Designing a minibinder for an actinomycete protein

Let's begin with a tryptophan, a broad aromatic ring on a helical stretch of our target, the pyridoxamine 5'-phosphate oxidase N-terminal domain-containing protein from Actinomycetes. The site also takes in strands and loops. Every structure and outcome here reflects a computer model's judgment of the interface, not a laboratory measurement.

Here is the target, possibly a single domain: MTDIQSVQTVPSFDVLAGADCVLLTTFRRDGTAVATPLAHVVEDGVVYVSTMADSGKVKRLRRDATVTIANCTLRGKPTGPTYHGVATVLSGEEGERAIRRTEVKHWVNRPIHFYQRRLRRRVVVGLAIRPAPLS

Here is our starting binder, 67 residues long: DEEEEEEEPLMPELAEAIKKRLKKYKDPEIRKKKVKEFAKHVILFKYEDPEFSKKLFAIVVDFEASQ

Predicted complex (target, then binder):
């Protein structure tokens, strides 16, 4: 039974830089886990991703910022340890910087964000995902 | 029966912009690597917008066929 002992706490998410994506798990009000593979960038121990403001993960995060995170394959299979984290839905200048970080690392995000903003009239937000506090 | 959402007005222009960016990599081996990176990111994007991901992947296929 892989359980609470397989989920770790670390002081920095630099350890997550070594794969194509991360598997971000957010939780519904009833505690149900929802895992989503996402392209990411790691900078100064923080994981940044871009996503749509109207997505279920953002709705869940605005209620409960608690997450788990791991490196994963494109199909969402974890390739390393799972860590406890806290994900913040960013706004303002900080949010725009996070989105730009993802565009620098993943150039394809530029046409994607353009399409989503201009043609789909959706709001793109940045997430900052930090290690959970040590206890 | 028309499932067609109206073609987004800028999809042909978006496709051309992407292809232009990829063509800037003149070394065929570097270009091939960049196309793979693009394709991986497009596959991941299906978790955000599967319909748009399909359209982006079609751009990848069309670009590869034209090389």

That tryptophan is the target's Trp107. The binder's first and third helices meet the helical stretch, while its second also reaches the strands and loops. Each new design is made from, and compared with, the best so far, which we call the working design.

We first put histidine in place of Arg21 and alanine in place of Leu44, and the design ranks far worse. Arg21, on the first helix, rested against the target's Trp107, while Leu44, on the second, sat among the target's Cys21, Pro37, Ala39 and Leu74. Now the binder cannot be placed reliably. Alanine may leave that nonpolar patch uncovered, but either change could be responsible.

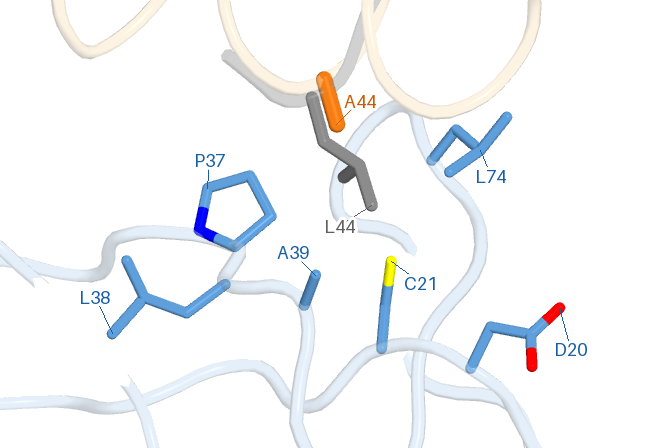
Alanine (orange) in place of Leu44 (gray), with target residues including Cys21, Pro37, Ala39 and Leu74 in blue. Each close-up shows one of several predicted models, with close polar atoms joined by dashes; the text goes by what most predictions agree on, which may be fewer bonds.

Glutamate in place of Leu14 is computed to be unfavorable. This first-helix leucine touched the target's Pro111 and Tyr115, and glutamate keeps only Tyr115. A charged group is probably a poor partner for those largely nonpolar rings, so leucine stays.

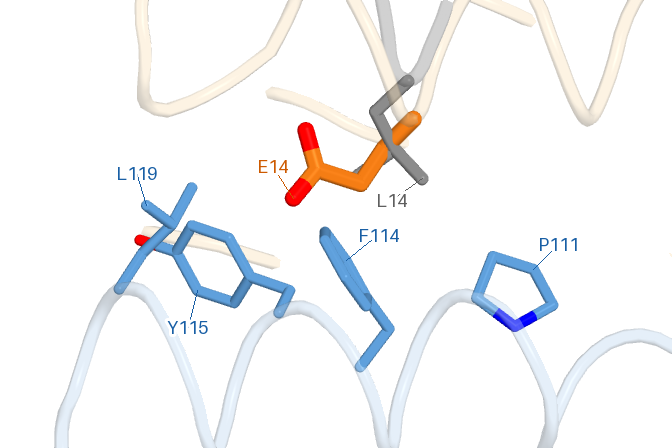
Glutamate in place of Leu14, beside the target's Pro111 and Tyr115.

With methionine in place of Glu7 and isoleucine in place of Leu22, the design ranks better. Position 7, in a loop, has no lasting contact either way, and position 22, on the first helix, still touches the target's Trp107. Elsewhere, the binder's Lys34 now leans on that tryptophan and its Glu37 hydrogen-bonds to it, although its Phe45 and Tyr47 lose contacts. A snugger fit around the ring may explain the gain. Both changes enter the working design.

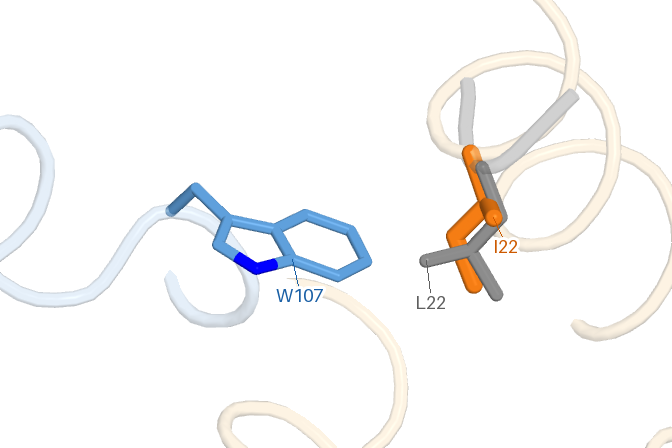
Isoleucine in place of Leu22, with the target's Trp107.

Next come arginine in place of Glu4 and glycine in place of Leu44, a pair predicted to destabilize the complex greatly. Glu4, in the opening loop, had no regular partner, whereas Leu44 lay against the target's Cys21, Ala39 and Leu74. No dependable arrangement emerges. Glycine removes the side chain and tends to loosen helices, making it the likelier cause.

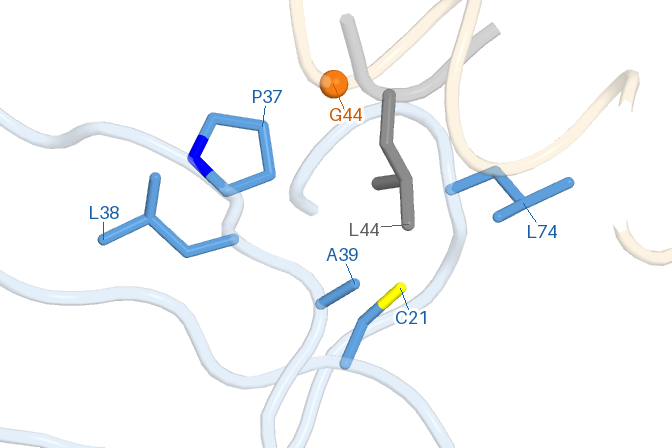
Glycine in place of Leu44, with the target's Cys21, Ala39 and Leu74.

Serine in place of Glu37, with tyrosine in place of Leu44, ranks far worse. The binder's position is uncertain, so we can reason only from the old contacts. Serine may be too short to keep the hydrogen bond to the target's Trp107, and tyrosine may be too bulky for leucine's niche.

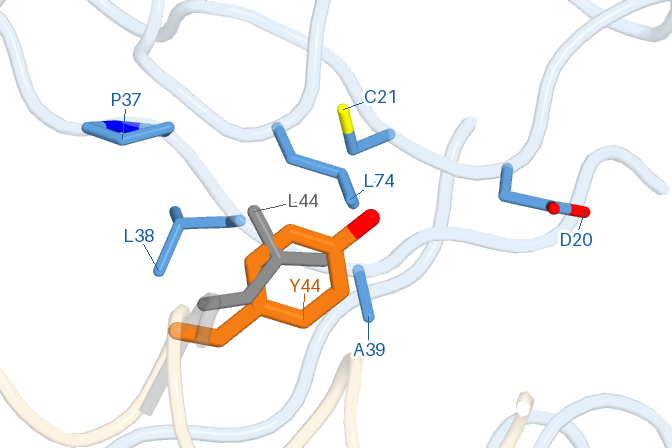
Tyrosine in place of Leu44, with the target's Cys21, Pro37, Ala39 and Leu74.

Now take aspartate in place of Leu10 and methionine in place of His41. Together they are predicted to stabilize the complex. On the first helix, Asp10 keeps the target's Leu119 and adds Tyr115. On the second, Met41 gives up a hydrogen bond to the target's Asn109, keeps His106 and Val108, and reaches Ala39. A flexible, nonpolar side chain may suit that spot, though we cannot divide the credit. We carry both forward.

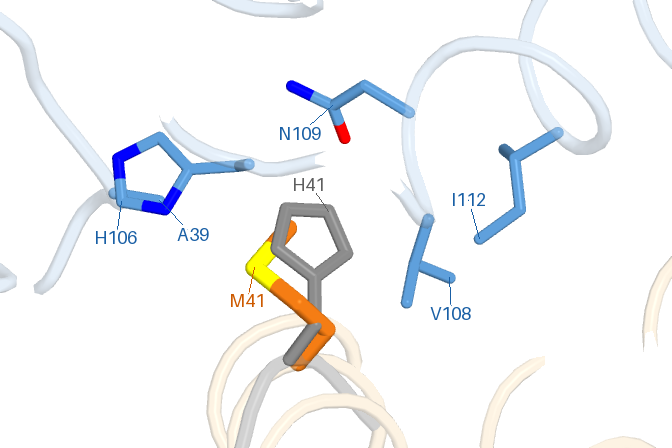
Methionine in place of His41, among the target's Ala39, His106, Val108 and Asn109.

Tyrosine in place of both Lys40 and Leu44 is computed to be highly unfavorable. Lys40, on the second helix, formed a salt bridge with the target's Asp20 and touched its Leu74. The new design yields no trustworthy binding geometry. Tyrosine cannot supply lysine's positive charge, and crowding at position 44 is again plausible.

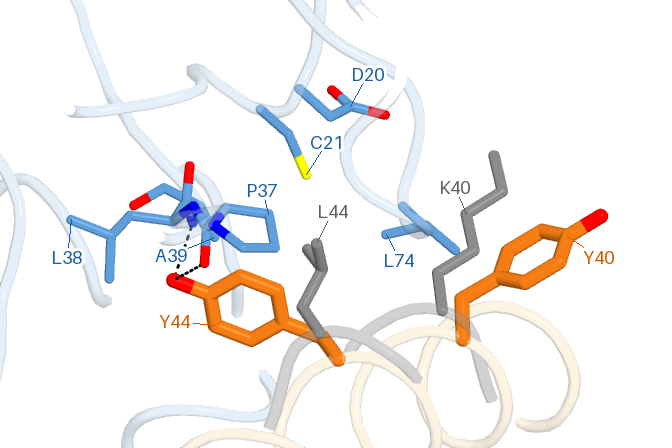
Tyrosines in place of Lys40 and Leu44, with the target's Asp20, Cys21 and Leu74.

When we put glutamate in place of Lys34 and glycine in place of Leu56, the design ranks far worse. Position 34, on the second helix, goes from resting on the target's Trp107 to hydrogen-bonding with it. The binder's Glu37 loses its own bond to that ring and sits near the target's Asp20, a like charge. Glycine, meanwhile, drops a faint contact with the target's Ile112. Charge repulsion or a weakened third helix could each contribute.

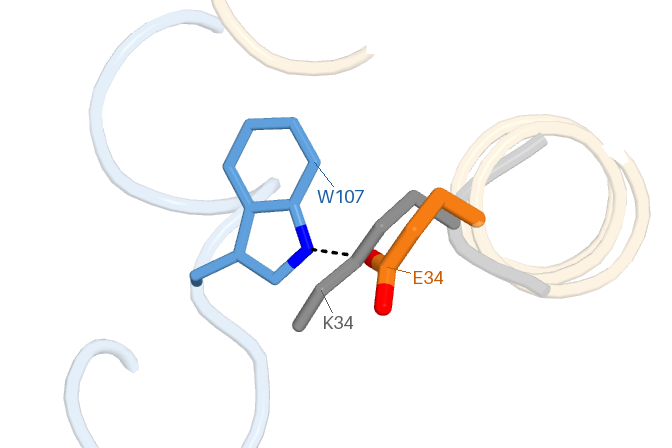
Glutamate in place of Lys34, beside the target's Trp107.

Tryptophan in place of Asp10, with isoleucine in place of Phe45, leaves the ranking about level. The tryptophan meets the target's Tyr115 and Leu119, just as aspartate did, while Ile45, on the second helix, only grazes the target's Ile112, where phenylalanine had packed. Either both changes matter little or their effects cancel. We keep neither.

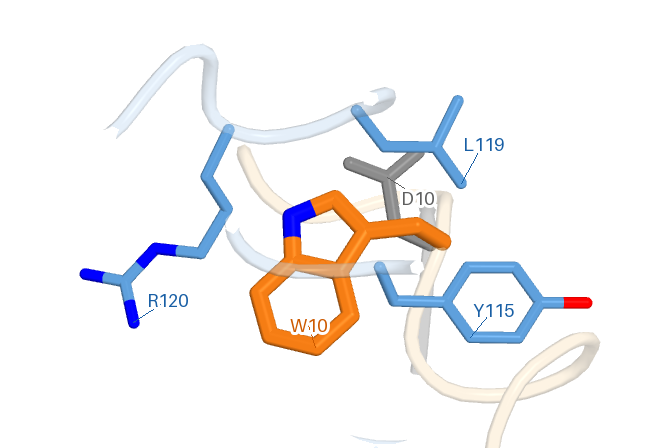
Tryptophan in place of Asp10, with the target's Tyr115, Leu119 and Arg120.

Isoleucine in place of Phe38 and valine in place of Leu44 are predicted to destabilize the complex severely. Ile38 retains the target's Val108 and adds Trp107. Valine, however, loses the target's Cys21 and Leu74 and merely brushes Pro37, Leu38 and Ala39. It appears too short, and both new side chains branch close to the backbone, which helices generally disfavor.

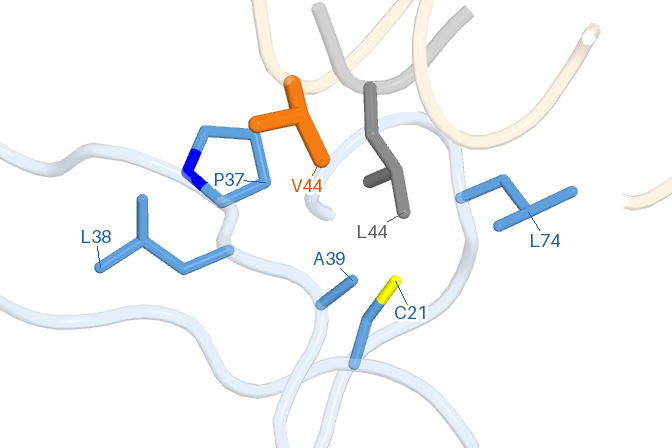
Valine in place of Leu44, with the target's Cys21, Pro37, Leu38, Ala39 and Leu74.

What about asparagine in place of Leu44, alone? It ranks far worse. Asparagine makes a hydrogen bond to the backbone of the target's Ala39, but leucine's packing across the patch disappears. Here the loss traces to one change. Since the two residues have similar reach, we can infer that nonpolar packing matters more here than an added polar bond.

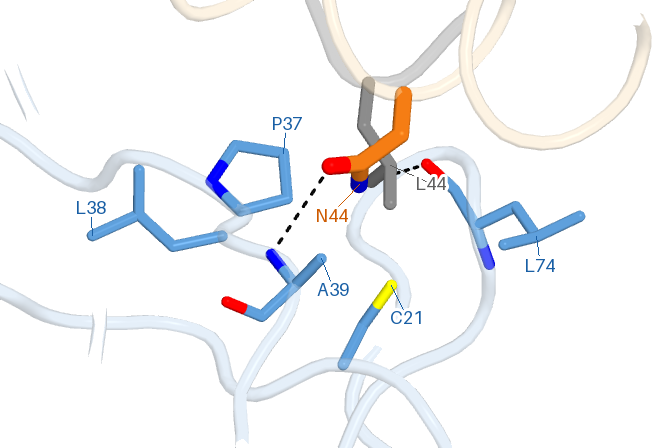
Asparagine in place of Leu44, with the target's Cys21, Pro37, Ala39 and Leu74.

Leucine in place of Tyr47 is computed to be roughly neutral. This second-helix tyrosine lay against the target's Pro37 and Arg75 and hydrogen-bonded to the Arg75 backbone. Leucine keeps only Pro37, and the binder's Glu48 also loses its hydrogen bond to the target's Thr51. Those bonds apparently add little, though the working design retains tyrosine.

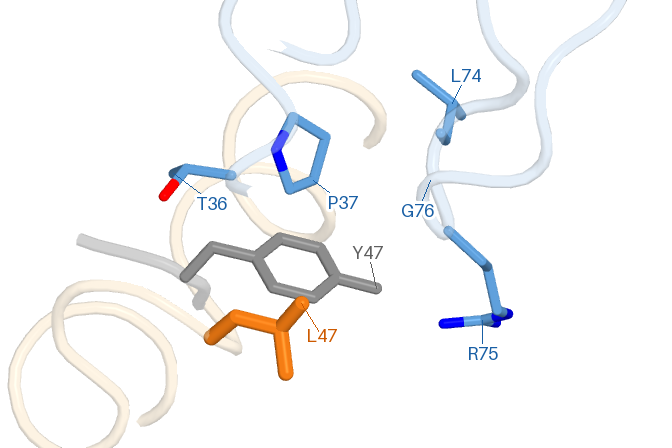
Leucine in place of Tyr47, near the target's Pro37, Leu74 and Arg75.

With glutamine in place of Phe45, the design ranks better. The ring sat against the target's Ile112, which glutamine hardly reaches, so the contacts do not explain the gain. Taken with the earlier isoleucine, this suggests that position 45 needs no large ring. Glutamine joins the working design.

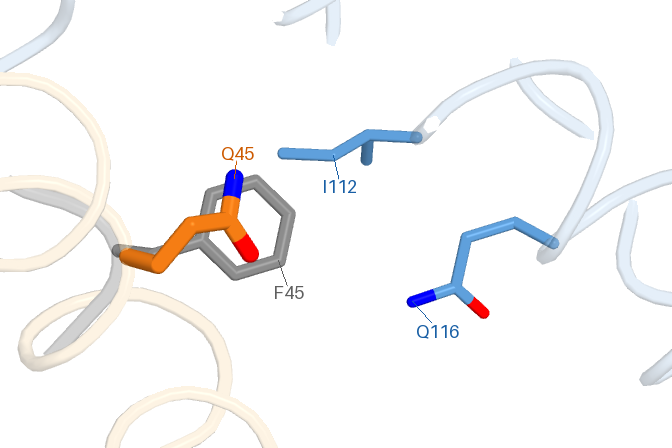
Glutamine in place of Phe45, with the target's Ile112 and Gln116.

Aspartate in place of Lys40, with methionine in place of Leu44, is computed to be unfavorable. Asp40 still touches the target's Leu74 but loses the salt bridge to its Asp20. Methionine holds the target's Cys21, Ala39 and Leu74 and misses Pro37. The setback is milder than in the other designs that alter Leu44, perhaps because methionine mimics leucine best, though the paired change clouds the comparison.

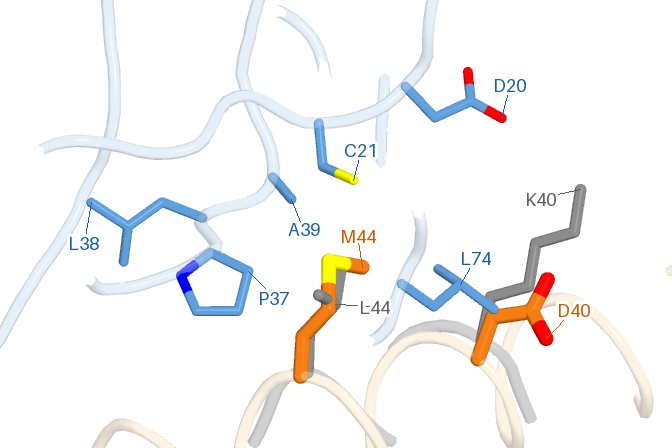
Aspartate in place of Lys40 and methionine in place of Leu44, with the target's Asp20, Cys21, Pro37 and Leu74.

Alanine in place of Pro12 and phenylalanine in place of Met41 are predicted to stabilize the complex. Position 12 has no consistent target contact before or after. Phe41 keeps the target's Val108 and trades Ala39 and His106 for Ile112. The binder's Glu8 gains a salt bridge to the target's Arg120, and the binder's Glu13 and Leu14 pick up the target's Leu119 and Ile112, respectively. The ring may fit this nonpolar surface well, or removing proline may let the first helix settle. Both changes stay.

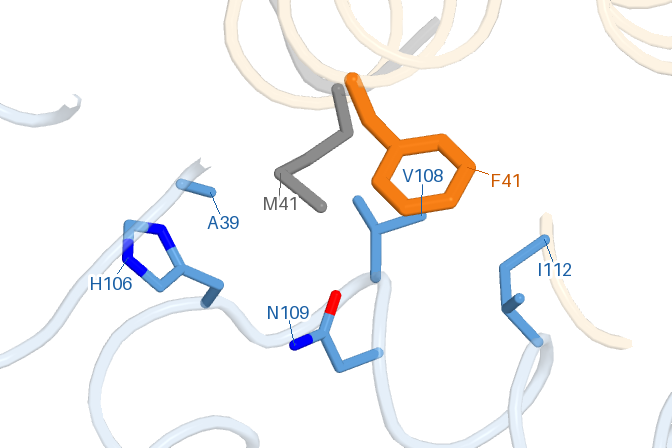
Phenylalanine in place of Met41, among the target's Ala39, His106, Val108 and Ile112.

Tyrosine in place of Asp10, with phenylalanine in place of Leu14, ranks far worse. Tyr10 keeps the target's Leu119 but loses Tyr115, while Phe14 meets the target's Pro111, Ile112 and Tyr115, as leucine did. The contacts just gained by the binder's Glu8 and Glu13 vanish. Position 10 has accommodated tryptophan, so crowding at 14 seems likelier, but that remains an inference.

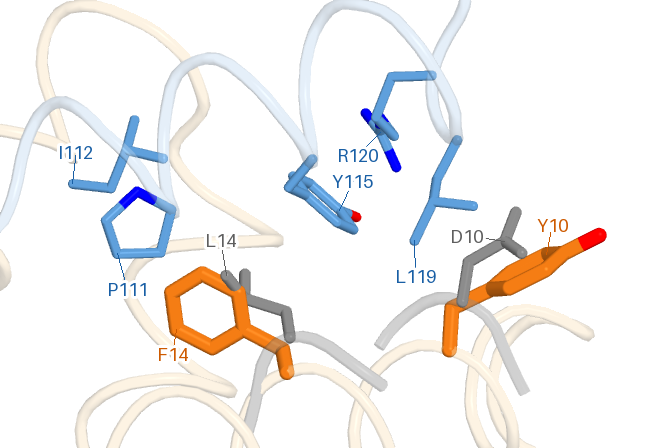
Tyrosine in place of Asp10 and phenylalanine in place of Leu14, with the target's Pro111, Ile112, Tyr115 and Leu119.

Our best design therefore carries Met7, Asp10, Ala12, Ile22, Phe41 and Gln45. It ranks far better than the start, and its interface is predicted with confidence.

Here is its sequence: DEEEEEMEPDMAELAEAIKKRIKKYKDPEIRKKKVKEFAKFVILQKYEDPEFSKKLFAIVVDFEASQ

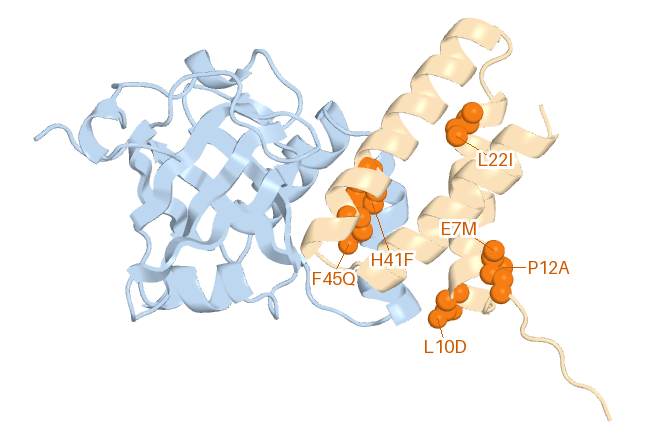
The whole final complex, with the target pale blue, the binder pale orange and side chains that differ from the start as orange spheres.

So what does this target want? Above all, the predictions favor leucine at binder position 44, against the target's Cys21, Pro37, Ala39 and Leu74. They also favor leucine at 14, against the target's Pro111, Ile112 and Tyr115. Less certainly, since the evidence comes from paired changes, they favor a large nonpolar residue at 41, lysine at 40 opposite the target's Asp20, and the binder's Ile22, Lys34 and Glu37 around the target's Trp107.

The predictions prefer glutamine to phenylalanine at binder position 45 and leave some freedom at 10 and 47. They argue against small, polar or aromatic residues at 44, negative charge and possibly extra bulk at 14, and probably glycine within the helices.